# Substitutions in a minibinder against a cyclophilin-like protein

The target was a bacterial cyclophilin TM1367-like domain-containing protein.

Target sequence: MRIKISFPGKGVMIRGALNDTRTAQKIWEALPQRTKGERWGDEFYFPLPISAEPENQKSAVEKGDIGYWIPGKALCLFFGPTPISKEGKIIPASPVNVVGRMEGDFDSLKILEDGDEVIVEKDEEN

Starting binder sequence: DEELFLELFLEVFREHYDAAKEFFPDEDLDDEELMELPESLFKRYRWAIENFMRENAGREITDDDIKEFFERLIEELLQ

Structure prediction before any mutation:
Amino acid sequence: MRIKISFPGKGVMIRGALNDTRTAQKIWEALPQRTKGERWGDEFYFPLPISAEPENQKSAVEKGDIGYWIPGKALCLFFGPTPISKEGKIIPASPVNVVGRMEGDFDSLKILEDGDEVIVEKDEEN
Amino acid sequence: DEELFLELFLEVFREHYDAAKEFFPDEDLDDEELMELPESLFKRYRWAIENFMRENAGREITDDDIKEFFERLIEELLQ
Repeated sequence: MRIKISFPGKGVMIRGALNDTRTAQKIWEALPQRTKGERWGDEFYFPLPISAEPENQKSAVEKGDIGYWIPGKALCLFFGPTPISKEGKIIPASPVNVVGRMEGDFDSLKILEDGDEVIVEKDEEN
Repeated sequence: DEELFLELFLEVFREHYDAAKEFFPDEDLDDEELMELPESLFKRYRWAIENFMRENAGREITDDDIKEFFERLIEELLQ
């Protein structure tokens, strides 16, 4: 399930792929989404309200991971360390359902700021 | 509500100081001037508690309910 994530206020776009988890399927069925998000270190997160249960949860994630944060009902994009990350590990604020990966140049997301608009949609060209 | 959420979060965080010190050994969590770690966590957990409050609009949510919510998040992190 391929997706496109666009940040029109910054002129940035990145592609990704959702995995085969139930959480990922619910996210896919909820697309497209247009909202605003926030930065937390090298993480950008935004609302994506779905009903999700713990699934493929990780307390440490990798650069490029896409996670779903159940307490915040938010999709999380990890492109580097969070404020609580240590020893080369990227530590989310809570264990997250890992639902996919971003592709390409993750460093392009370091320009993102609190309040930036984000659009997530199905990438049907691929 | 933000001042109350922060107060309740800090009460719960302080109840877990020994585990937090072990999990973050380079932070001086006893120094009030260096409270950056709890404040950074509160920024994220505020997002979660605000969503919880919106989902339960019209229900009575007590201070103990809010503390239990923060405690769950803190315990999941520090495990």

Nothing here was measured: every structure and every effect on binding came from computational prediction.

## Substitutions to Asn40, Gln48, Asp55 and Phe77

With asparagine in place of the binder's Ser40, glutamine in place of Ala48, aspartate in place of Glu55 and phenylalanine in place of Leu77, predicted binding was far weaker than for the parent, the best design so far. The original residues had contacted the target's Trp40, Trp69, Pro71, Lys73 and Ile84. The variant could not be placed reliably, and no single substitution could be blamed.

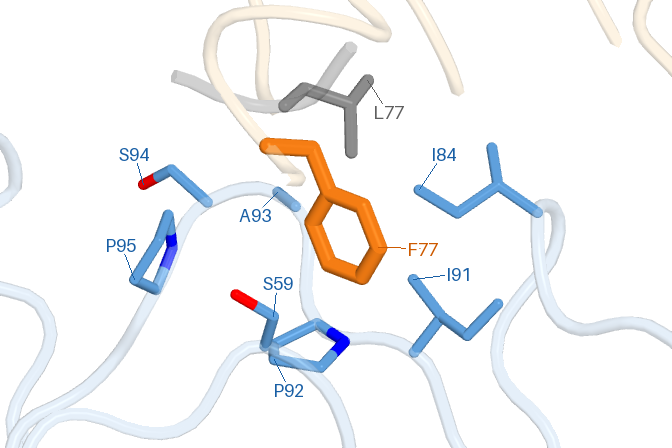
Phenylalanine (orange) in place of binder Leu77 (gray), with target residues in blue, including Ile84, Ile91 and Pro95. Throughout, dashed lines are the polar contacts of just the one model drawn; the text goes by what most predictions agree on, which may be fewer bonds.

## Glutamine in place of Asp26

For glutamine in place of the binder's Asp26, the predicted outcome was essentially unchanged affinity. Neither side chain made lasting contact with the target from this loop, which probably explained why the charge mattered little. The parent stayed.

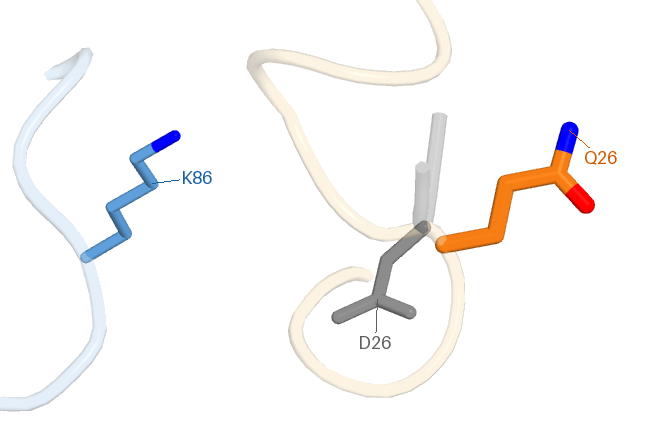
Glutamine in place of binder Asp26, with target Lys86.

## Leucine in place of Phe24

Leucine in place of the binder's Phe24 hurt predicted binding. In the parent, this loop residue rested against the target's Ile84; leucine lost that contact and only grazed target Lys86. The smaller side chain, though still hydrophobic, apparently lacked the ring's reach.

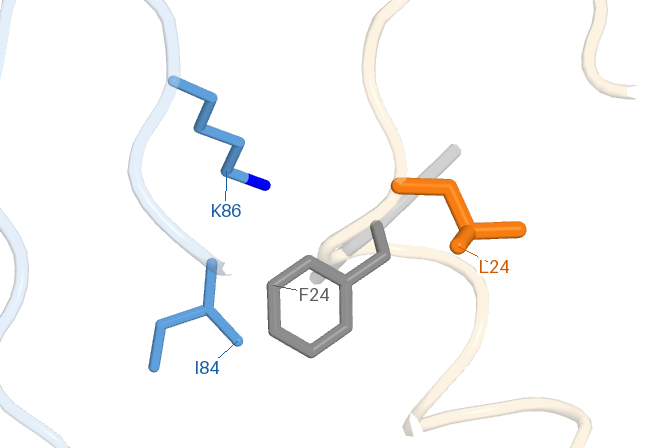
Leucine in place of binder Phe24, with target Ile84 and Lys86.

## Substitutions to Glu40, Arg43, Lys44 and His51

Next came glutamate in place of the binder's Ser40, arginine in place of Lys43, lysine in place of Arg44 and histidine in place of Asn51. This variant was predicted to bind far more weakly, and its position was uncertain. The replaced residues had supplied hydrogen bonds and salt bridges from the second helix. Such bonds depend on geometry, so even the charge-preserving swaps may have contributed.

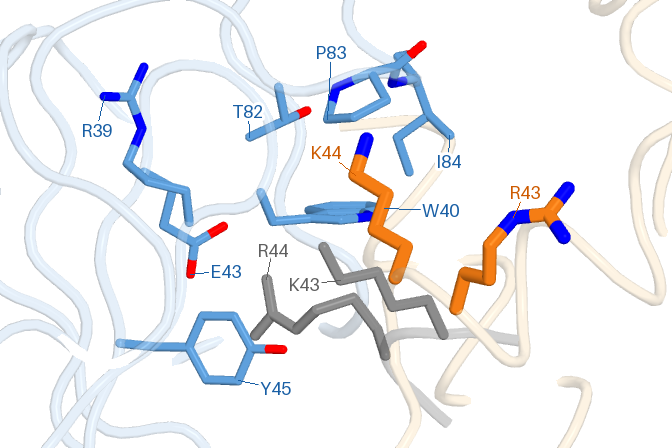
Lysine in place of binder Arg44 and arginine in place of Lys43, overlaid on the parent's pose, with target Arg39, Trp40 and Glu43.

## Phenylalanine in place of Leu37

With phenylalanine in place of the binder's Leu37, modelled binding was weaker than the parent's. Both side chains reached from the second helix to the target's Ile84, so the contacts did not explain the loss.

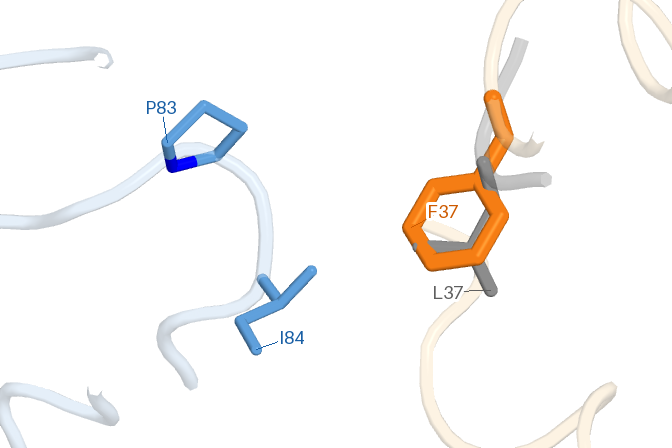
Phenylalanine in place of binder Leu37, with target Pro83 and Ile84.

## Substitutions to Met27, Glu37, Val48 and Ile51

For methionine in place of the binder's Glu27, glutamate in place of Leu37, valine in place of Ala48 and isoleucine in place of Asn51, the prediction was a large loss of affinity. No dependable complex emerged. A charge beside the target's nonpolar Ile84 was one plausible cause, and crowding against its Trp69 and Pro71 another.

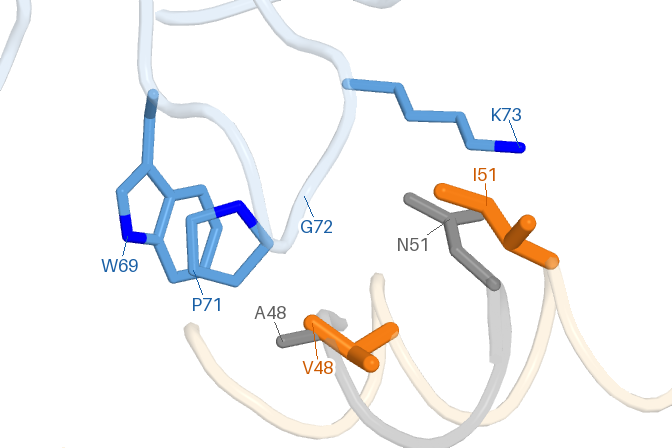
Valine in place of binder Ala48 and isoleucine in place of Asn51, with target Trp69, Pro71, Gly72 and Lys73.

## Proline in place of Tyr45

Proline in place of the binder's Tyr45 severely hurt predicted binding. The tyrosine had lain against the target's Ala93 and hydrogen-bonded to its backbone, whereas the variant found no clear placement. Proline removed the aromatic ring and hydroxyl, and may also have distorted the second helix.

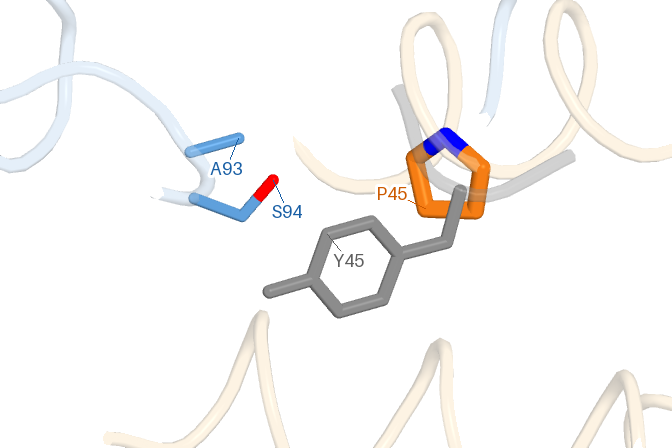
Proline in place of binder Tyr45, with target Ala93 and Ser94.

## Lysine in place of Trp47

The next variant carried lysine in place of the binder's Trp47. It was predicted to bind more strongly, and became the parent. From the second helix, tryptophan had covered the target's Glu38, Tyr45, Phe46, Pro47 and Trp69; lysine instead touched its Gly72.

Elsewhere, binder Leu37, Leu41 and Tyr45 gained contacts with target Pro83, Ala93 and Trp69, respectively. Binder Lys43 lost its hydrogen bond to target Arg39, and binder Glu55 its salt bridge to target Lys73. Removing the bulky ring perhaps let the helix settle differently, and a positive charge may have suited the target's nearby Glu38.

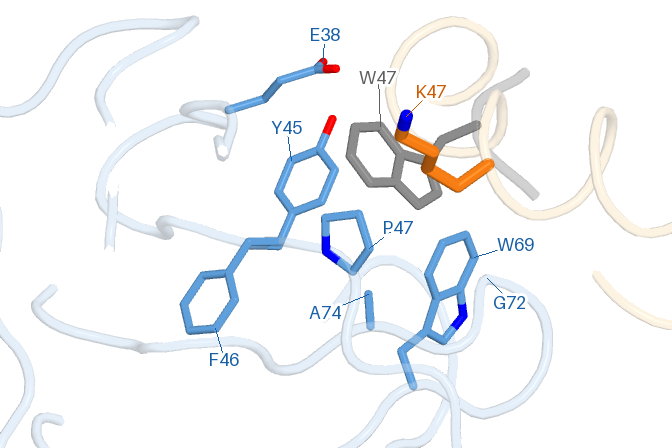
Lysine in place of binder Trp47, with target Glu38, Tyr45, Trp69 and Gly72.

## Proline in place of Arg44

With proline in place of the binder's Arg44, predicted binding was far weaker than for the new parent. Arginine had nestled among the target's Trp40, Tyr45, Trp69 and Ala93 and paired with its Glu43. The variant had no trustworthy placement, suggesting that this particular sequence could not absorb the lost contacts or the constrained backbone.

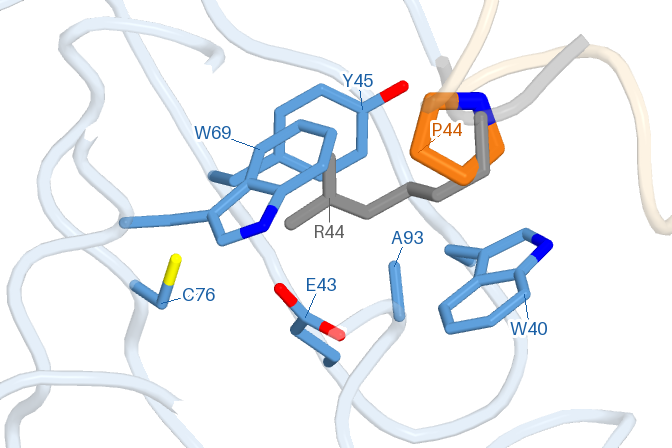
Proline in place of binder Arg44, with target Trp40, Glu43, Tyr45 and Trp69.

## Histidine in place of Leu29

For histidine in place of the binder's Leu29, the computed outcome was a loss of affinity. Neither loop residue held on to the target, so the effect was presumably indirect. Binder Lys43 and Glu55 recovered their polar bonds, but Leu37, Leu41 and Glu76 lost contact with target Pro83, Ala93 and Pro95, respectively.

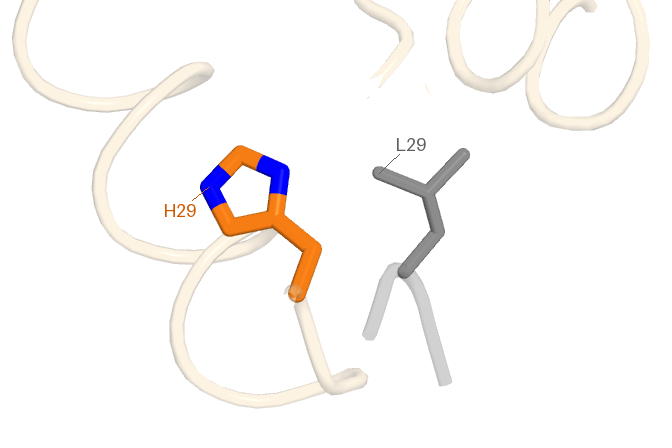
Histidine in place of binder Leu29, with the parent overlaid on the new pose and no target residue close enough to draw.

## Substitutions to Ala22, Lys40, Val76 and Ile77

Together, alanine in place of the binder's Glu22, lysine in place of Ser40, valine in place of Glu76 and isoleucine in place of Leu77 badly hurt predicted binding. Position 40 lost its hydrogen bonds to target Trp40, position 77 now merely brushed target Ile84, and position 22 gave up a faint contact with target Lys86. Binder Val76 touched more of the target than glutamate had, apparently without making up the difference.

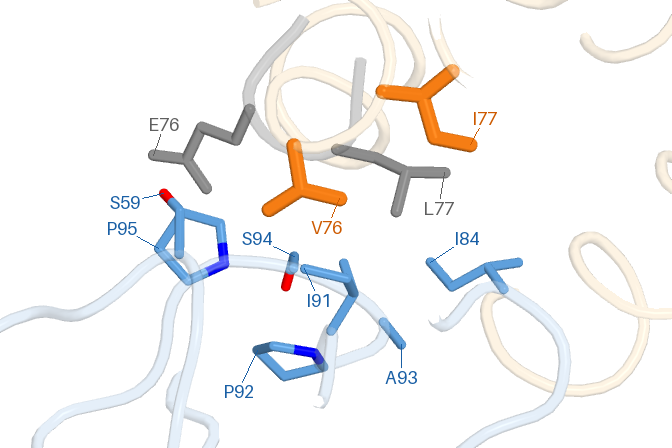
Valine in place of binder Glu76 and isoleucine in place of Leu77, with the parent overlaid on the new pose, beside target Ile84, Ile91 and Pro95.

## Substitutions to Asp40, Val48, Ala76 and Met77

Then came aspartate in place of the binder's Ser40, valine in place of Ala48, alanine in place of Glu76 and methionine in place of Leu77. This variant was predicted to bind far more weakly, and it sat differently. Position 48 moved from the target's Trp69 and Pro71 to its Trp40, Ile84 and Ala93, while the other substituted positions lost steady contact. Together, the original residues had probably helped orient the binder.

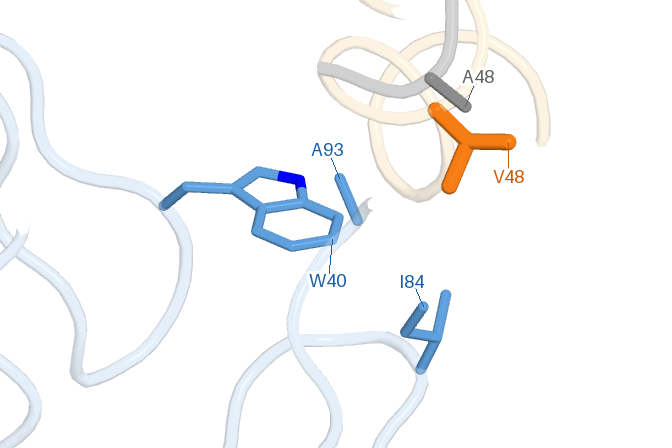
Valine in place of binder Ala48, with the parent overlaid on the new pose, beside target Trp40, Ile84 and Ala93.

## Substitutions to Met24, His47, Leu48 and Val77

With methionine in place of the binder's Phe24, histidine in place of Lys47, leucine in place of Ala48 and valine in place of Leu77, modelled binding was far weaker. The complex was too uncertain to interpret. Positions 24 and 77 had both met target Ile84, so that patch may have suffered, while leucine may have been too large at 48.

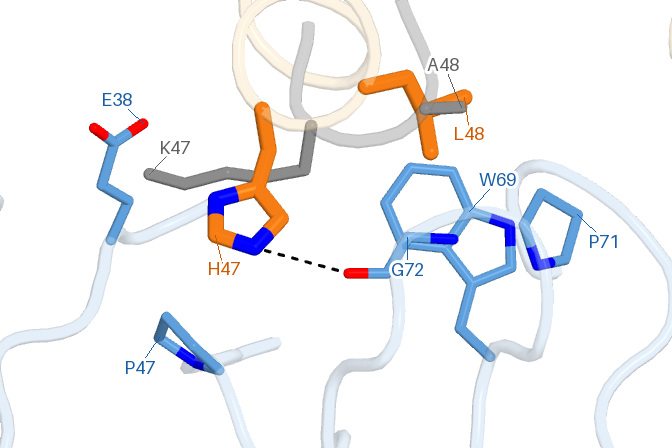
Histidine in place of binder Lys47 and leucine in place of Ala48, with target Glu38, Trp69, Pro71 and Gly72.

## Substitutions to Leu24, Glu37, Ile44 and Lys76

For leucine in place of the binder's Phe24, glutamate in place of Leu37, isoleucine in place of Arg44 and lysine in place of Glu76, the prediction was a steep fall in affinity, without a reliable binding arrangement. Leu24 had already been unfavorable alone. Putting a charge near target Pro83 and removing the partner of target Glu43 may have added to the cost.

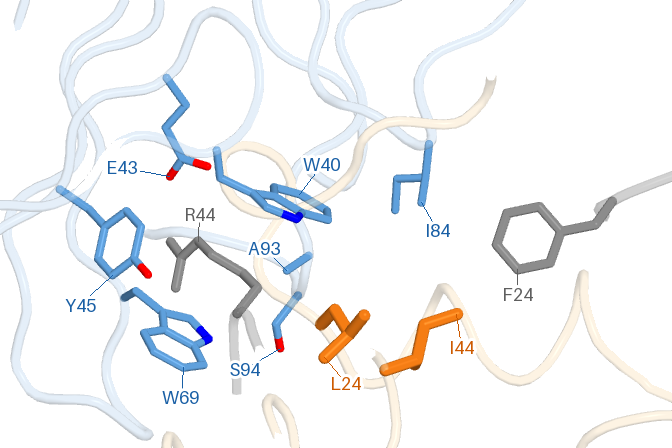
Isoleucine in place of binder Arg44 and leucine in place of Phe24, overlaid on the parent's pose, with target Trp40, Glu43, Trp69 and Ile84.

## Substitutions to Met40, Glu47, Lys51 and Met73

Methionine in place of the binder's Ser40, glutamate in place of Lys47, lysine in place of Asn51 and methionine in place of Leu73 greatly hurt predicted binding. The parent's residues had contacted target Trp40, Pro71 and Gly72; the variant's contacts could not be assigned. Bulk beside target Trp40 or repulsion from target Glu38 could have contributed, but neither was tested alone.

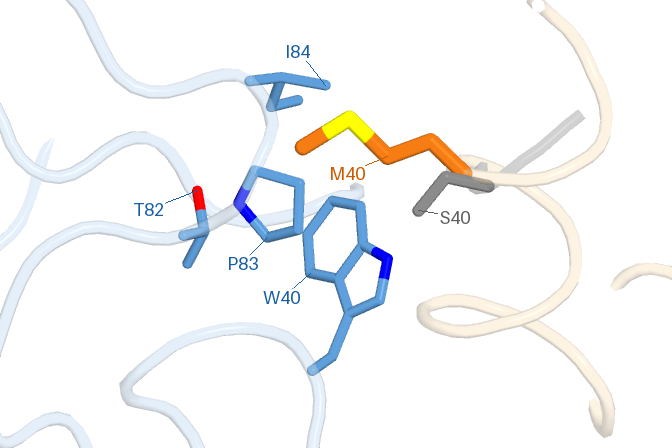
Methionine in place of binder Ser40, overlaid on the parent's pose, with target Trp40, Pro83 and Ile84.

## Tryptophan in place of Phe23

Another variant had tryptophan in place of the binder's Phe23, and was predicted to bind more weakly. From the first helix, phenylalanine had touched target Ile84, Lys86 and Ile91. Tryptophan lost the Ile84 contact and a backbone hydrogen bond to Lys86, while binder Phe24 and Leu37 came away from target Ile84 and Pro83. The larger ring seemingly disturbed the fit along this target loop.

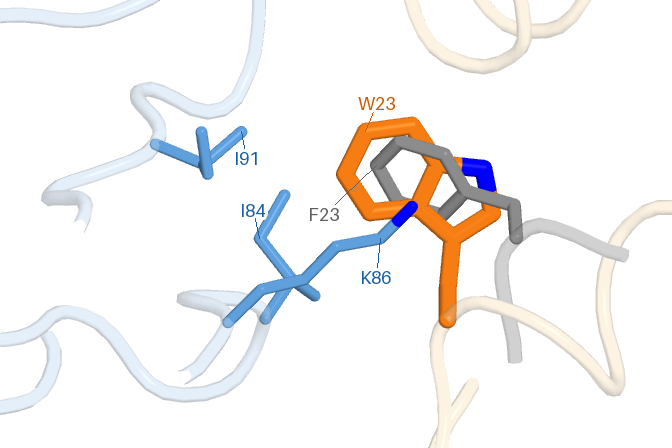
Tryptophan in place of binder Phe23, with target Ile84, Lys86 and Ile91.

## Substitutions to His29, Ala40, Pro44 and Val51

With histidine in place of the binder's Leu29, alanine in place of Ser40, proline in place of Arg44 and valine in place of Asn51, predicted binding was stronger than the parent's, and all four were kept.

Binder Ala40 retained the backbone hydrogen bond to target Trp40. Binder Pro44 gave up target Glu43 and Tyr45 but still met its Trp40, Trp69 and Ala93. Position 51 exchanged a hydrogen bond to target Pro71 for packing against its Gly72 and Lys73, while position 29 stayed off the interface. Binder Leu37 and Leu41 shifted onto target Ile84, and binder Lys43 reached target Glu38.

Remember that His29 and Pro44 had each been unfavorable alone. The accompanying substitutions perhaps let the helix accommodate proline, but none could be credited individually.

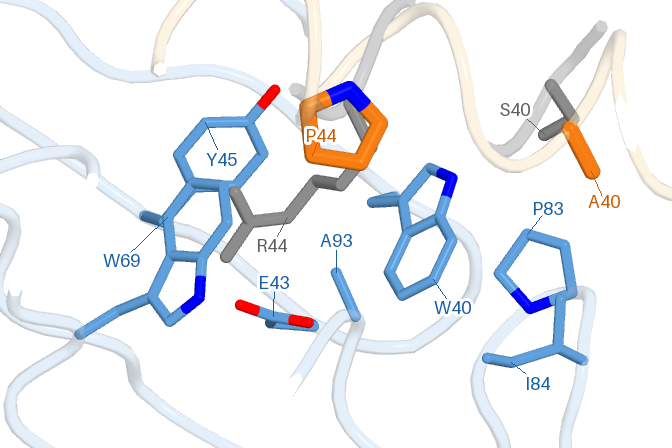
Proline in place of binder Arg44 and alanine in place of Ser40, with target Trp40, Glu43, Trp69 and Ala93.

## What the target wanted from a binder

That variant was the best overall. Carrying His29, Ala40, Pro44, Lys47 and Val51, it had a confidently modelled interface and far better predicted binding than the starting design.

Final binder sequence: DEELFLELFLEVFREHYDAAKEFFPDEDHDDEELMELPEALFKPYRKAIEVFMRENAGREITDDDIKEFFERLIEELLQ

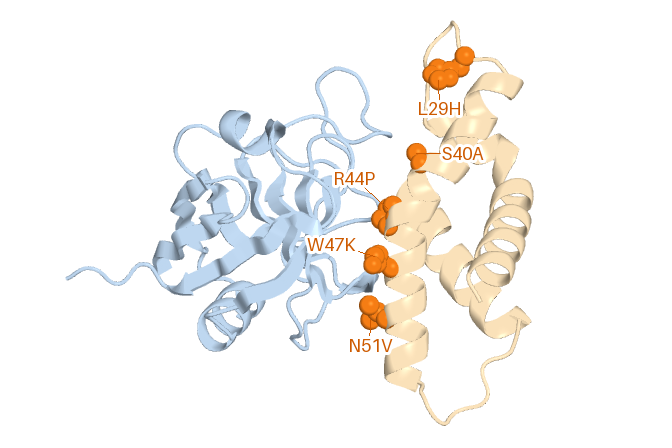
The final complex, with the target pale blue, the binder pale orange and side chains that differed from the start as orange spheres.

The predictions favored a second helix fitted closely against the target's Trp40, Trp69 and Ala93. On the binder, that meant small residues at 40 and 48, leucine at 41, tyrosine at 45 and lysine rather than tryptophan at 47. Binder Phe24, Leu37, Leu41 and Leu77 gave target Ile84 a hydrophobic surround, with Phe23 alongside. Binder Lys43, Lys47 and Glu55 supplied complementary charges for target Asp114, Glu38 and Lys73, respectively.

The predictions disfavored larger aromatic side chains at binder positions 23 and 37, leucine at 24 and proline at 45. Larger residues at 40 and 48 also fared poorly, though they were tried only in combinations. Position 44 depended on context: arginine was preferred to proline as a lone choice, and proline was favored only in company with His29, Ala40 and Val51.